The starting design is a 65-residue minibinder that rests two helices and an aromatic-rich loop against its target, a rhodanese-related sulfurtransferase. All the structures and binding outcomes described here come from computation, and none has been measured.

Target sequence: MDGEIGHEELEAILENGTDARVVDIRSPGAYERGHIPGSENVPLQQLVDDIEQFAGAERVVTVCPHGKSSVQAARLIASYEEFSGRAESFGPGLSAWDGPIESGRGEAETAGEGAGAPADEGPDAPF

Starting binder sequence: SNHFFFFNNDLGMPAKEQFEIALAALKDAQRYVKKNPGKKTFKEAFHIIFQYKVERYKREKKAKQ

A model of the two together, with the target as the first chain:
Amino acid sequence: MDGEIGHEELEAILENGTDARVVDIRSPGAYERGHIPGSENVPLQQLVDDIEQFAGAERVVTVCPHGKSSVQAARLIASYEEFSGRAESFGPGLSAWDGPIESGRGEAETAGEGAGAPADEGPDAPF
Amino acid sequence: SNHFFFFNNDLGMPAKEQFEIALAALKDAQRYVKKNPGKKTFKEAFHIIFQYKVERYKREKKAKQ
């Protein structure tokens, strides 16, 4: 994988990054309760089954609650030979994200404790 | 269309080991489909290789008990 990124770089991607895909690896329920606007939900359990969607992608940033499992997801994507772009993880995680948050089907909200990010590192944290 | 053949709580192994096995199986499955075009899809190869590695891990854990 190509490393971890922080708040500033993720914010820049959301504002300007037409080539970057922000991939939320949490459960669908956690994603629906609050996620970064424009992010896609690809639960880690499904990531390898759906890995071909990343063929030819130029940049992927994986996101999870605390920045731990997203490192693993970025490693999996980087190991896919049809992916030649950058695979990075958001190191702070959703628990520390203070930017926009959207719930349900894409409504934007102010980021914060309502994002639902911390709750899913428990029994589903191996996934 | 939901496939849970890895990262499954029923595997009886630590998440770290599941991840490393998935990574190894992903690499092996890619090599297989390149060398054997038209035989198995990537998903089919990954599933077979992943299950083989899980079973090997379990046999090795038992042998240490």
């Amino acid at each position: 994988m190509d490393g971890e990124i922080g708040h500033e770089e993720l914010e820049a991607i959301l504002e300007n990054g037409t080539d970057a895909r922000v991939v939320d690896i949490r459960s669908p329920g956690a994603y629906e309760r609050g996620h970064i606007p424009g992010s896609e939900n690809v639960p880690l359990q499904q990531l390898v089954d759906d890995i071909e969607q990343f063929a030819g992608a130029e940049r992927v940033v994986t996101v999870c609650p605390h920045g731990k499992s997203s490192v693993q997801a970025a490693r999996l994507i980087a190991s896919y030979e049809e992916f030649s772009g950058r695979a990075e993880s958001f190191g702070p995680g959703l628990s520390a994200w203070d930017g926009p948050i959207e719930s349900g089907r894409g409504e934007a909200e102010t980021a914060g404790e309502g994002a639902g990010a911390p709750a899913d590192e428990g029994p589903d944290a191996p996934f | 269309s939901n496939h849970f053949f890895f990262f499954n709580n029923d595997l009886g192994m630590p998440a770290k080991e599941q991840f490393e096995i998935a990574l190894a199986a992903l690499k092996d499955a890619q090599r297989y489909v390149k060398k054997n075009p038209g035989k198995k899809t990537f998903k089919e190869a990954f599933h077979i290789i992943f299950q083989y590695k899980v079973e090997r891990y379990k046999r090795e854990k038992k042998a240490k008990q």

In the binder's loop, Phe4 lies against target Gln45, Phe6 against target Val48, and Phe7 against target Leu44, Leu76 and Phe127. The first helix lays Phe19, Leu23 and Leu26 across a target surface formed by Val48, Gln72, Arg75, Leu76 and Ser79. Polar contacts flank this patch, with binder Glu20 pairing with target Arg75 at one end and binder Gln30 and Lys34 reaching target Glu81 at the other. From the second helix, Phe42, Lys43 and Phe46 cover the target's Val48, Asp49 and Ile51. Each mutant is compared with the parent sequence, meaning the best design so far.

What does Q30N+K34L+K43G do to the starting design? Computed binding goes down sharply. Binder Gln30 hydrogen-bonds to the backbone of target Ser79 and Glu81, Lys34 forms a salt bridge with target Glu81, and Lys43 leans on target Asp49. The mutant cannot be placed reliably on the target. Removing two positive charges beside acidic residues is a plausible cause, and glycine may also loosen the second helix, but the three effects cannot be separated. The parent sequence stays.

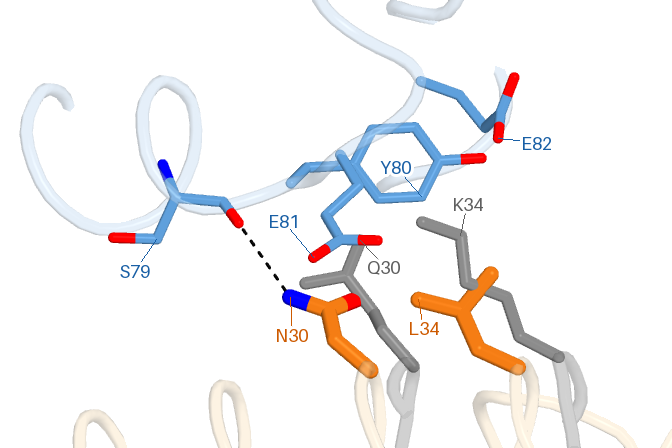
Q30N and K34L are shown near target Ser79, Tyr80 and Glu81, with old side chains in gray, new ones in orange and target residues in blue. Each close-up shows one of several predicted models, with close polar atoms joined by dashes; the text goes by what most predictions agree on, which may be fewer bonds.

How does F4Y+F6T+L26W fare? Predicted binding is reduced, and the substitutions are dropped. In the parent sequence, Phe4 meets target Gln45, Phe6 and Leu26 share target Val48, and Leu26 also touches target Ser79. No dependable arrangement emerges for the mutant. Threonine offers less nonpolar surface than phenylalanine, and tryptophan may be too bulky for the leucine's place, though neither is tested alone.

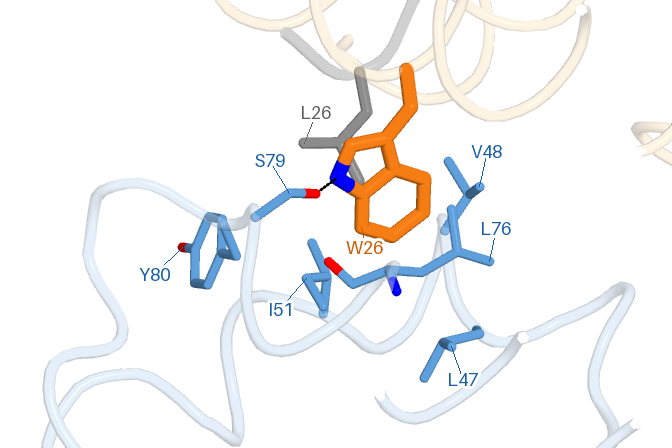
L26W is shown among target residues including Val48, Ile51, Leu76 and Ser79.

What happens with F5M, in the binder's loop? Predicted binding is essentially unchanged. Binder Phe5 has no lasting contact with the target, and methionine only grazes target Gln45. Exchanging one nonpolar side chain for another seems to matter little at the edge of the interface, so Phe5 stays.

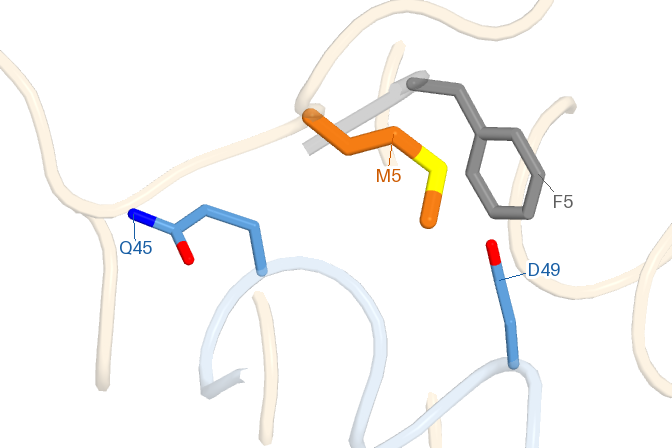
F5M is shown with target Gln45 and Asp49.

What is the effect of K34E on its own? The mutant is less likely to bind, by the model. The salt bridge from binder Lys34 to target Glu81 can no longer form, and the binder's position becomes uncertain. Glutamate would bring two negative charges together, so attraction probably gives way to repulsion. Lys34 is kept.

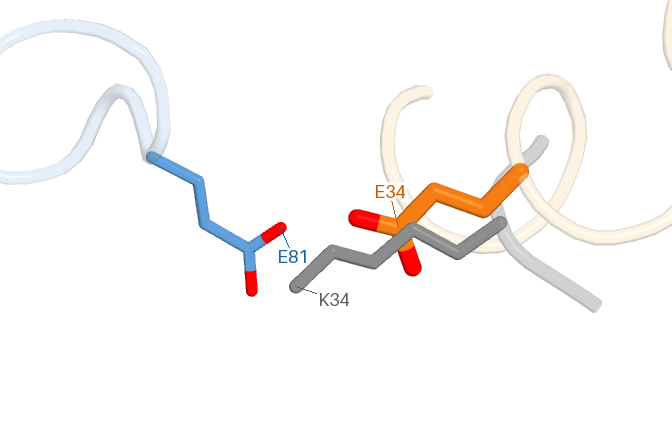
K34E is shown beside target Glu81.

How does the design respond to E20A+K34D+F42Y? Predicted binding is greatly reduced, and the parent sequence stands. Two salt bridges are removed, from binder Glu20 to target Arg75 and from binder Lys34 to target Glu81. The ring at binder position 42 also gains a hydroxyl near the target's nonpolar Val48 and Ile51. With no trustworthy structure of the mutant complex, blame is hard to assign, although the acid at position 34 echoes K34E.

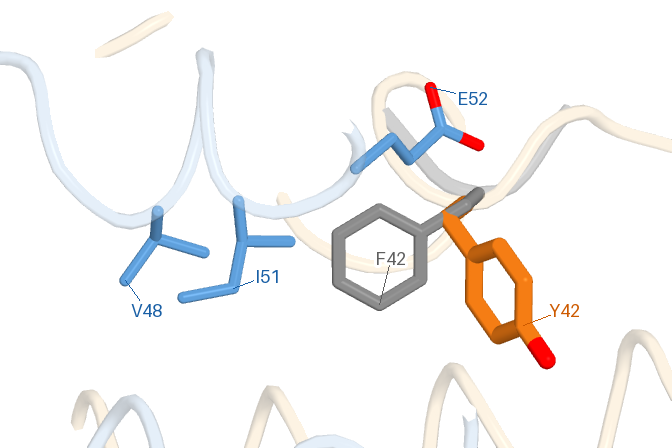
F42Y is shown with target Val48, Ile51 and Glu52, with the mutant laid onto the earlier design's pose.

What comes of F6Y+F7H+E20D? Computed binding goes up, and this mutant becomes the parent sequence. The binder shifts, and Tyr6 lies against target Leu44, whereas Phe6 met target Val48. His7 only brushes target Pro126, giving up the broad nonpolar contact of Phe7. Asp20, one carbon shorter than glutamate, loses the salt bridge to target Arg75 and finds no regular partner. These contacts, mostly losses, do not explain the gain.

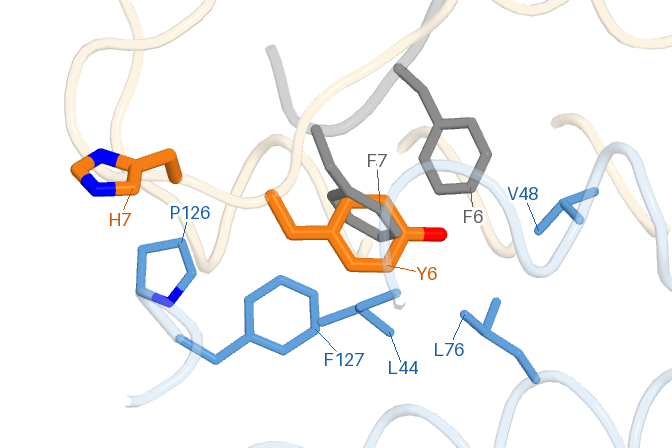
F7H and F6Y are shown with target Leu44, Val48, Leu76, Pro126 and Phe127, with the old binder laid onto the new pose.

Where does A15K+F19I+H47D lead? The mutant is far less likely to bind, by the model, and is set aside. In the parent sequence, Ala15 has no stable target contact, Phe19 spreads over target Gln72, Arg75 and Leu76, and His47 now hydrogen-bonds to target Asp49. The mutant has no well-defined placement. Isoleucine may fail to cover what the flat ring covers, and Asp47 could repel target Asp49, but these remain inferences about a combined change.

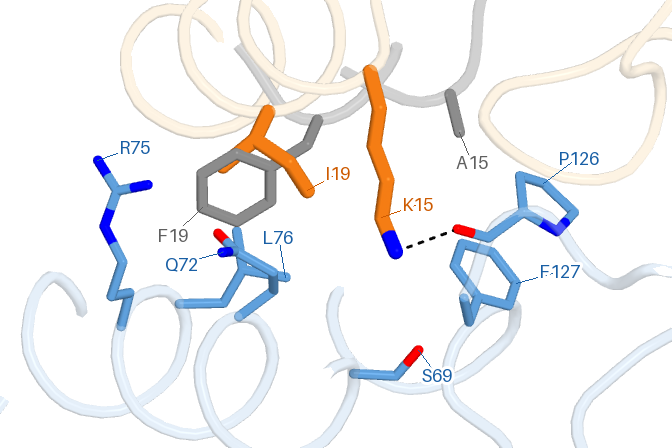
F19I and A15K are shown with target residues including Gln72, Arg75, Leu76 and Phe127.

What does H47Q do in the second helix? Predicted binding is improved, and Gln47 is carried forward. Binder His47 both rests on target Asp49 and hydrogen-bonds to it, while glutamine makes only a glancing contact there. The binder moves again, and its Tyr6 leaves target Leu44. A flexible, neutral amide is a reasonable neighbor for a carboxylate, but the contacts give no clear reason for the improvement.

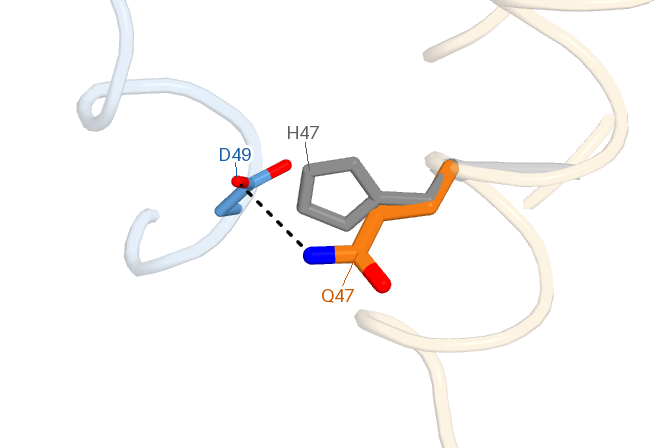
H47Q is shown beside target Asp49, with the old binder laid onto the new pose.

How does H3Q+L26I+Q30N compare? The mutant is more likely to bind, by the model, and takes over as the parent sequence. Binder Gln3 lightly touches target Leu44, Gln72 and Pro126, where His3 had no consistent partner. Ile26 keeps the leucine's contacts with target Val48 and Leu76 and adds Ser79. Asn30 preserves the hydrogen bonds to the backbone of target Ser79 and Glu81, though it no longer lies against Tyr80.

As the binder resettles, its Tyr6 hydrogen-bonds to target Asp49, and the backbone of its His7 bonds to that of target Gln45. It gives up contacts from Phe5 to target Gln45 and from Phe42 to target Val48, along with a salt bridge from Lys43 to target Asp50. A better-anchored loop may contribute, but no single substitution can take the credit. Asn30 is evidently tolerated here, which casts more suspicion on the lysine losses in the first mutant.

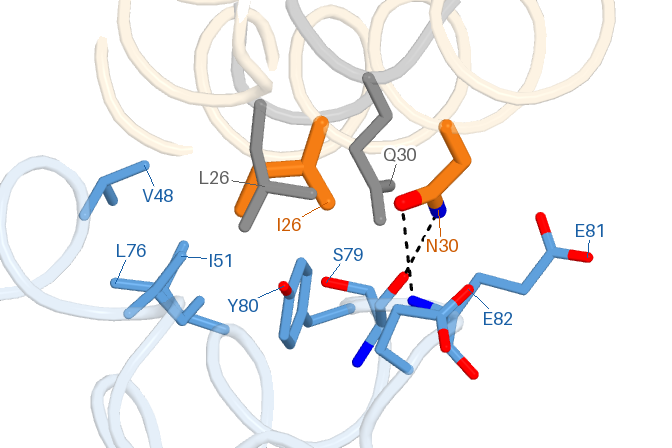
L26I and Q30N are shown with target residues including Val48, Leu76, Ser79 and Glu81.

What follows from I26K? Computed binding goes down steeply. Binder Ile26 sits against target Val48, Leu76 and Ser79, and with lysine there the model finds no convincing way to seat the binder. Burying a charge on this largely nonpolar surface probably strips it of water without supplying a partner. Ile26 remains.

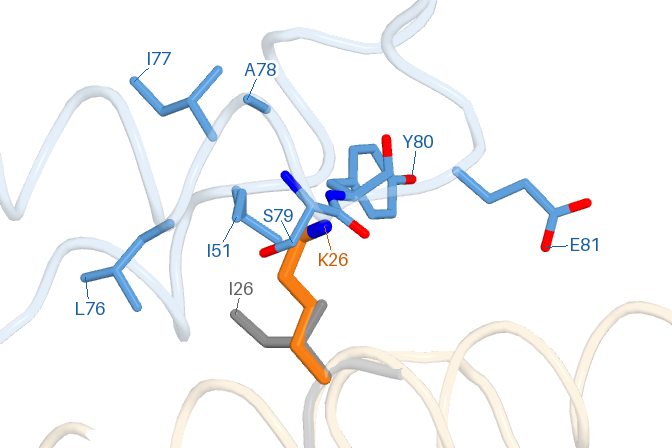
I26K is shown with target residues including Ile51, Leu76, Ser79 and Tyr80, with the mutant laid onto the earlier design's pose.

How does Q47R turn out? Predicted binding is reduced, so Gln47 is retained. In the current parent sequence, Gln47 hydrogen-bonds to target Asp49, and arginine turns that contact into a salt bridge. However, the binder shifts and its Asn8 comes away from target Gln45. Accommodating the longer side chain may cost more elsewhere than the charge pair returns.

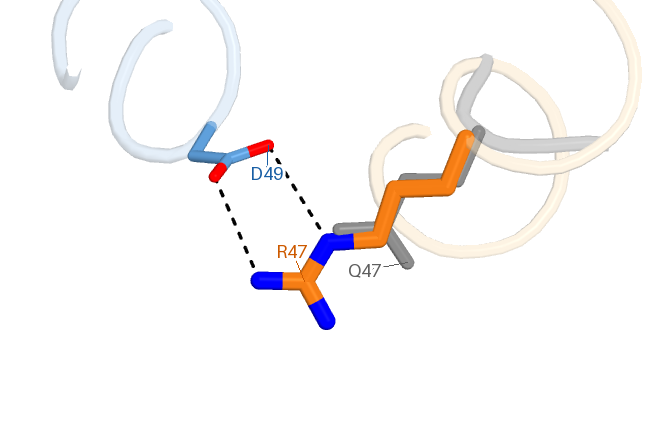
Q47R is shown beside target Asp49.

What about N30R, in the first helix? The mutant is much less likely to bind, by the model. Binder Asn30 hydrogen-bonds to the target backbone at Ser79 and Glu81, whereas the arginine version has no reliable binding position. Both glutamine and asparagine make those bonds, which suggests that the site suits a modest amide and cannot easily fit arginine, even with an acid nearby. Asn30 stays.

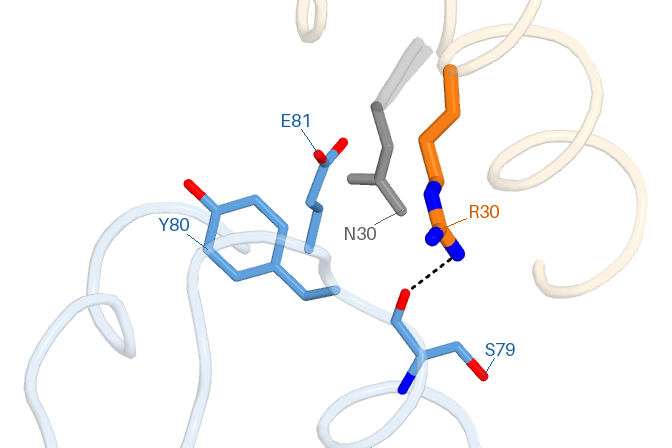
N30R is shown with target Ser79, Tyr80 and Glu81.

What does N8I change? Predicted binding is strongly reduced, and the substitution is discarded. Binder Asn8 rests against target Gln45, but isoleucine holds no lasting contact. The binder moves, its Phe4 leaves target Leu44 and Leu76, and its Tyr6 loses the hydrogen bond to target Asp49. Asparagine can adopt backbone shapes that branched isoleucine resists, so it may help the loop present its other residues.

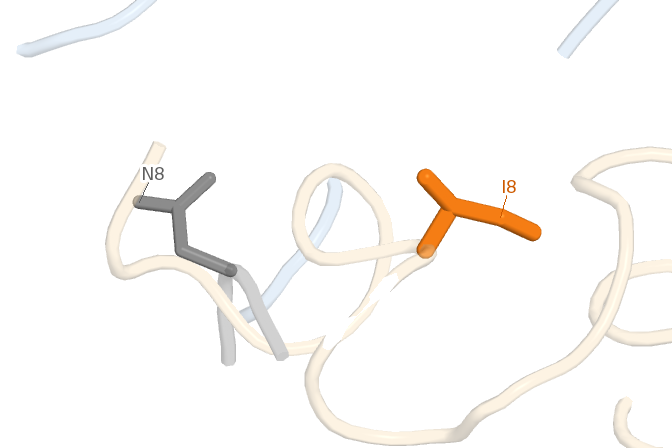
N8I is shown with the old binder laid onto the new pose and no target residue close enough to be drawn.

How does the interface respond to L23K? Computed binding goes down by a wide margin. Binder Leu23 lies against target Arg75 and Leu76, while lysine meets target Ser79 instead. The displaced binder also loses contacts from Phe4 to target Leu76, Phe19 to target Arg75 and Ile26 to target Ser79. A positive charge is probably a poor match for both the target's arginine and its leucine. The parent sequence keeps Leu23.

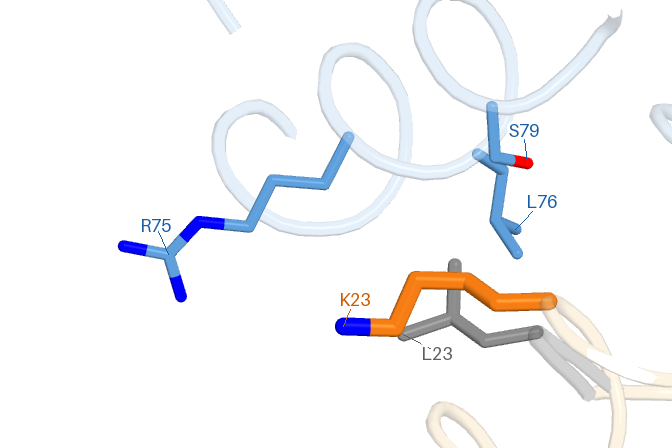
L23K is shown with target Arg75, Leu76 and Ser79.

What results from Y6K+K43N+F46L? Predicted binding is greatly reduced, and none of the three is adopted. Binder Tyr6 hydrogen-bonds to target Asp49, but Lys6 finds no steady partner despite its complementary charge. Lys43 rests on the same aspartate, whereas Asn43 only skims target Val48, Asp49 and Glu52. Leu46 still meets target Val48, as Phe46 does.

The binder slides, bringing its Phe19, Ala22 and Phe50 onto target Leu44, Leu76 and Val48, respectively. Meanwhile its Phe4 leaves target Leu76, and its His7 loses hydrogen bonds to target Gln45 and Asp49. The new nonpolar contacts apparently do not compensate, though each substitution's share is unknown.

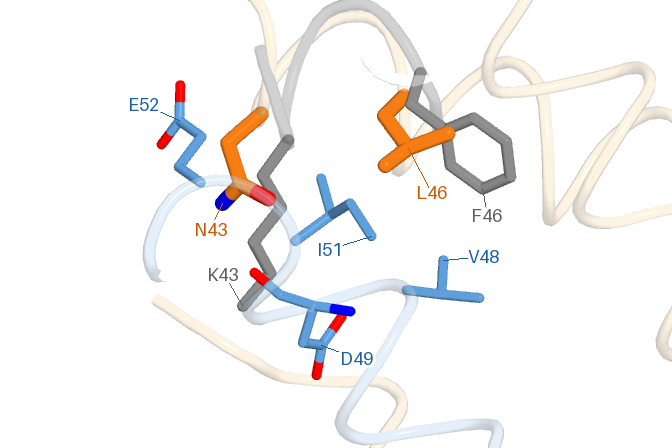
K43N and F46L are shown with target Val48, Asp49, Ile51 and Glu52.

What is the effect of F19Q? Computed binding goes down sharply, and Phe19 is kept. The binder's ring spans target Gln72, Arg75 and Leu76, but glutamine retains only Gln72. In the shifted complex, binder Lys34 gains close contact with target Glu81, while binder Phe4 leaves target Leu44 and Leu76 and binder His7 loses its backbone bond to target Gln45. The ring's broad nonpolar face seems to help position the loop as well as the helix.

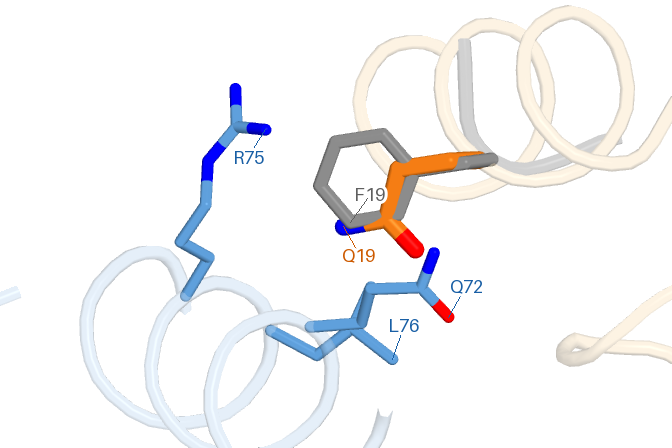
F19Q is shown with target Gln72, Arg75 and Leu76, with the old binder laid onto the new pose.

The best design overall carries H3Q+F6Y+F7H+E20D+L26I+Q30N+H47Q, and its predicted binding is greatly improved over the start, with a confidently modelled interface.

Final binder sequence: SNQFFYHNNDLGMPAKEQFDIALAAIKDANRYVKKNPGKKTFKEAFQIIFQYKVERYKREKKAKQ

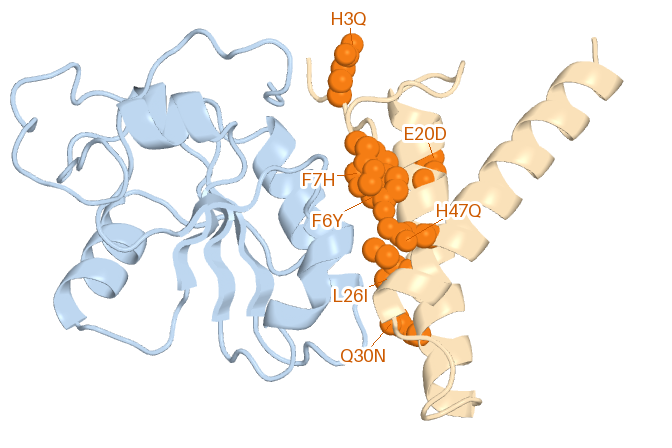
The whole final complex is shown with the target in pale blue, the binder in pale orange and the side chains that differ from the start as orange spheres.

Against this target, the predictions favor a nonpolar center, with an aromatic ring at binder position 19 and aliphatic side chains at 23 and 26, all meeting target Leu76. Binder Phe4 joins them from the loop, while Phe46 covers target Val48 and Phe42 covers target Ile51, Glu52 and Tyr80, although these three are never changed alone.

Around that center, the predictions favor an amide at binder position 30 for the target backbone at Ser79 and Glu81, and lysine at 34 for the Glu81 side chain. Target Asp49 takes hydrogen bonds from binder Tyr6, His7 and Gln47, with Lys43 alongside, and target Gln45 is held by the binder's Asn8 and His7 backbone. In the binder, the predictions argue against lysine at 23 or 26, glutamine at 19, an acid at 34, isoleucine at 8, and arginine at 30 or 47, even where a nearby acid seems to invite it.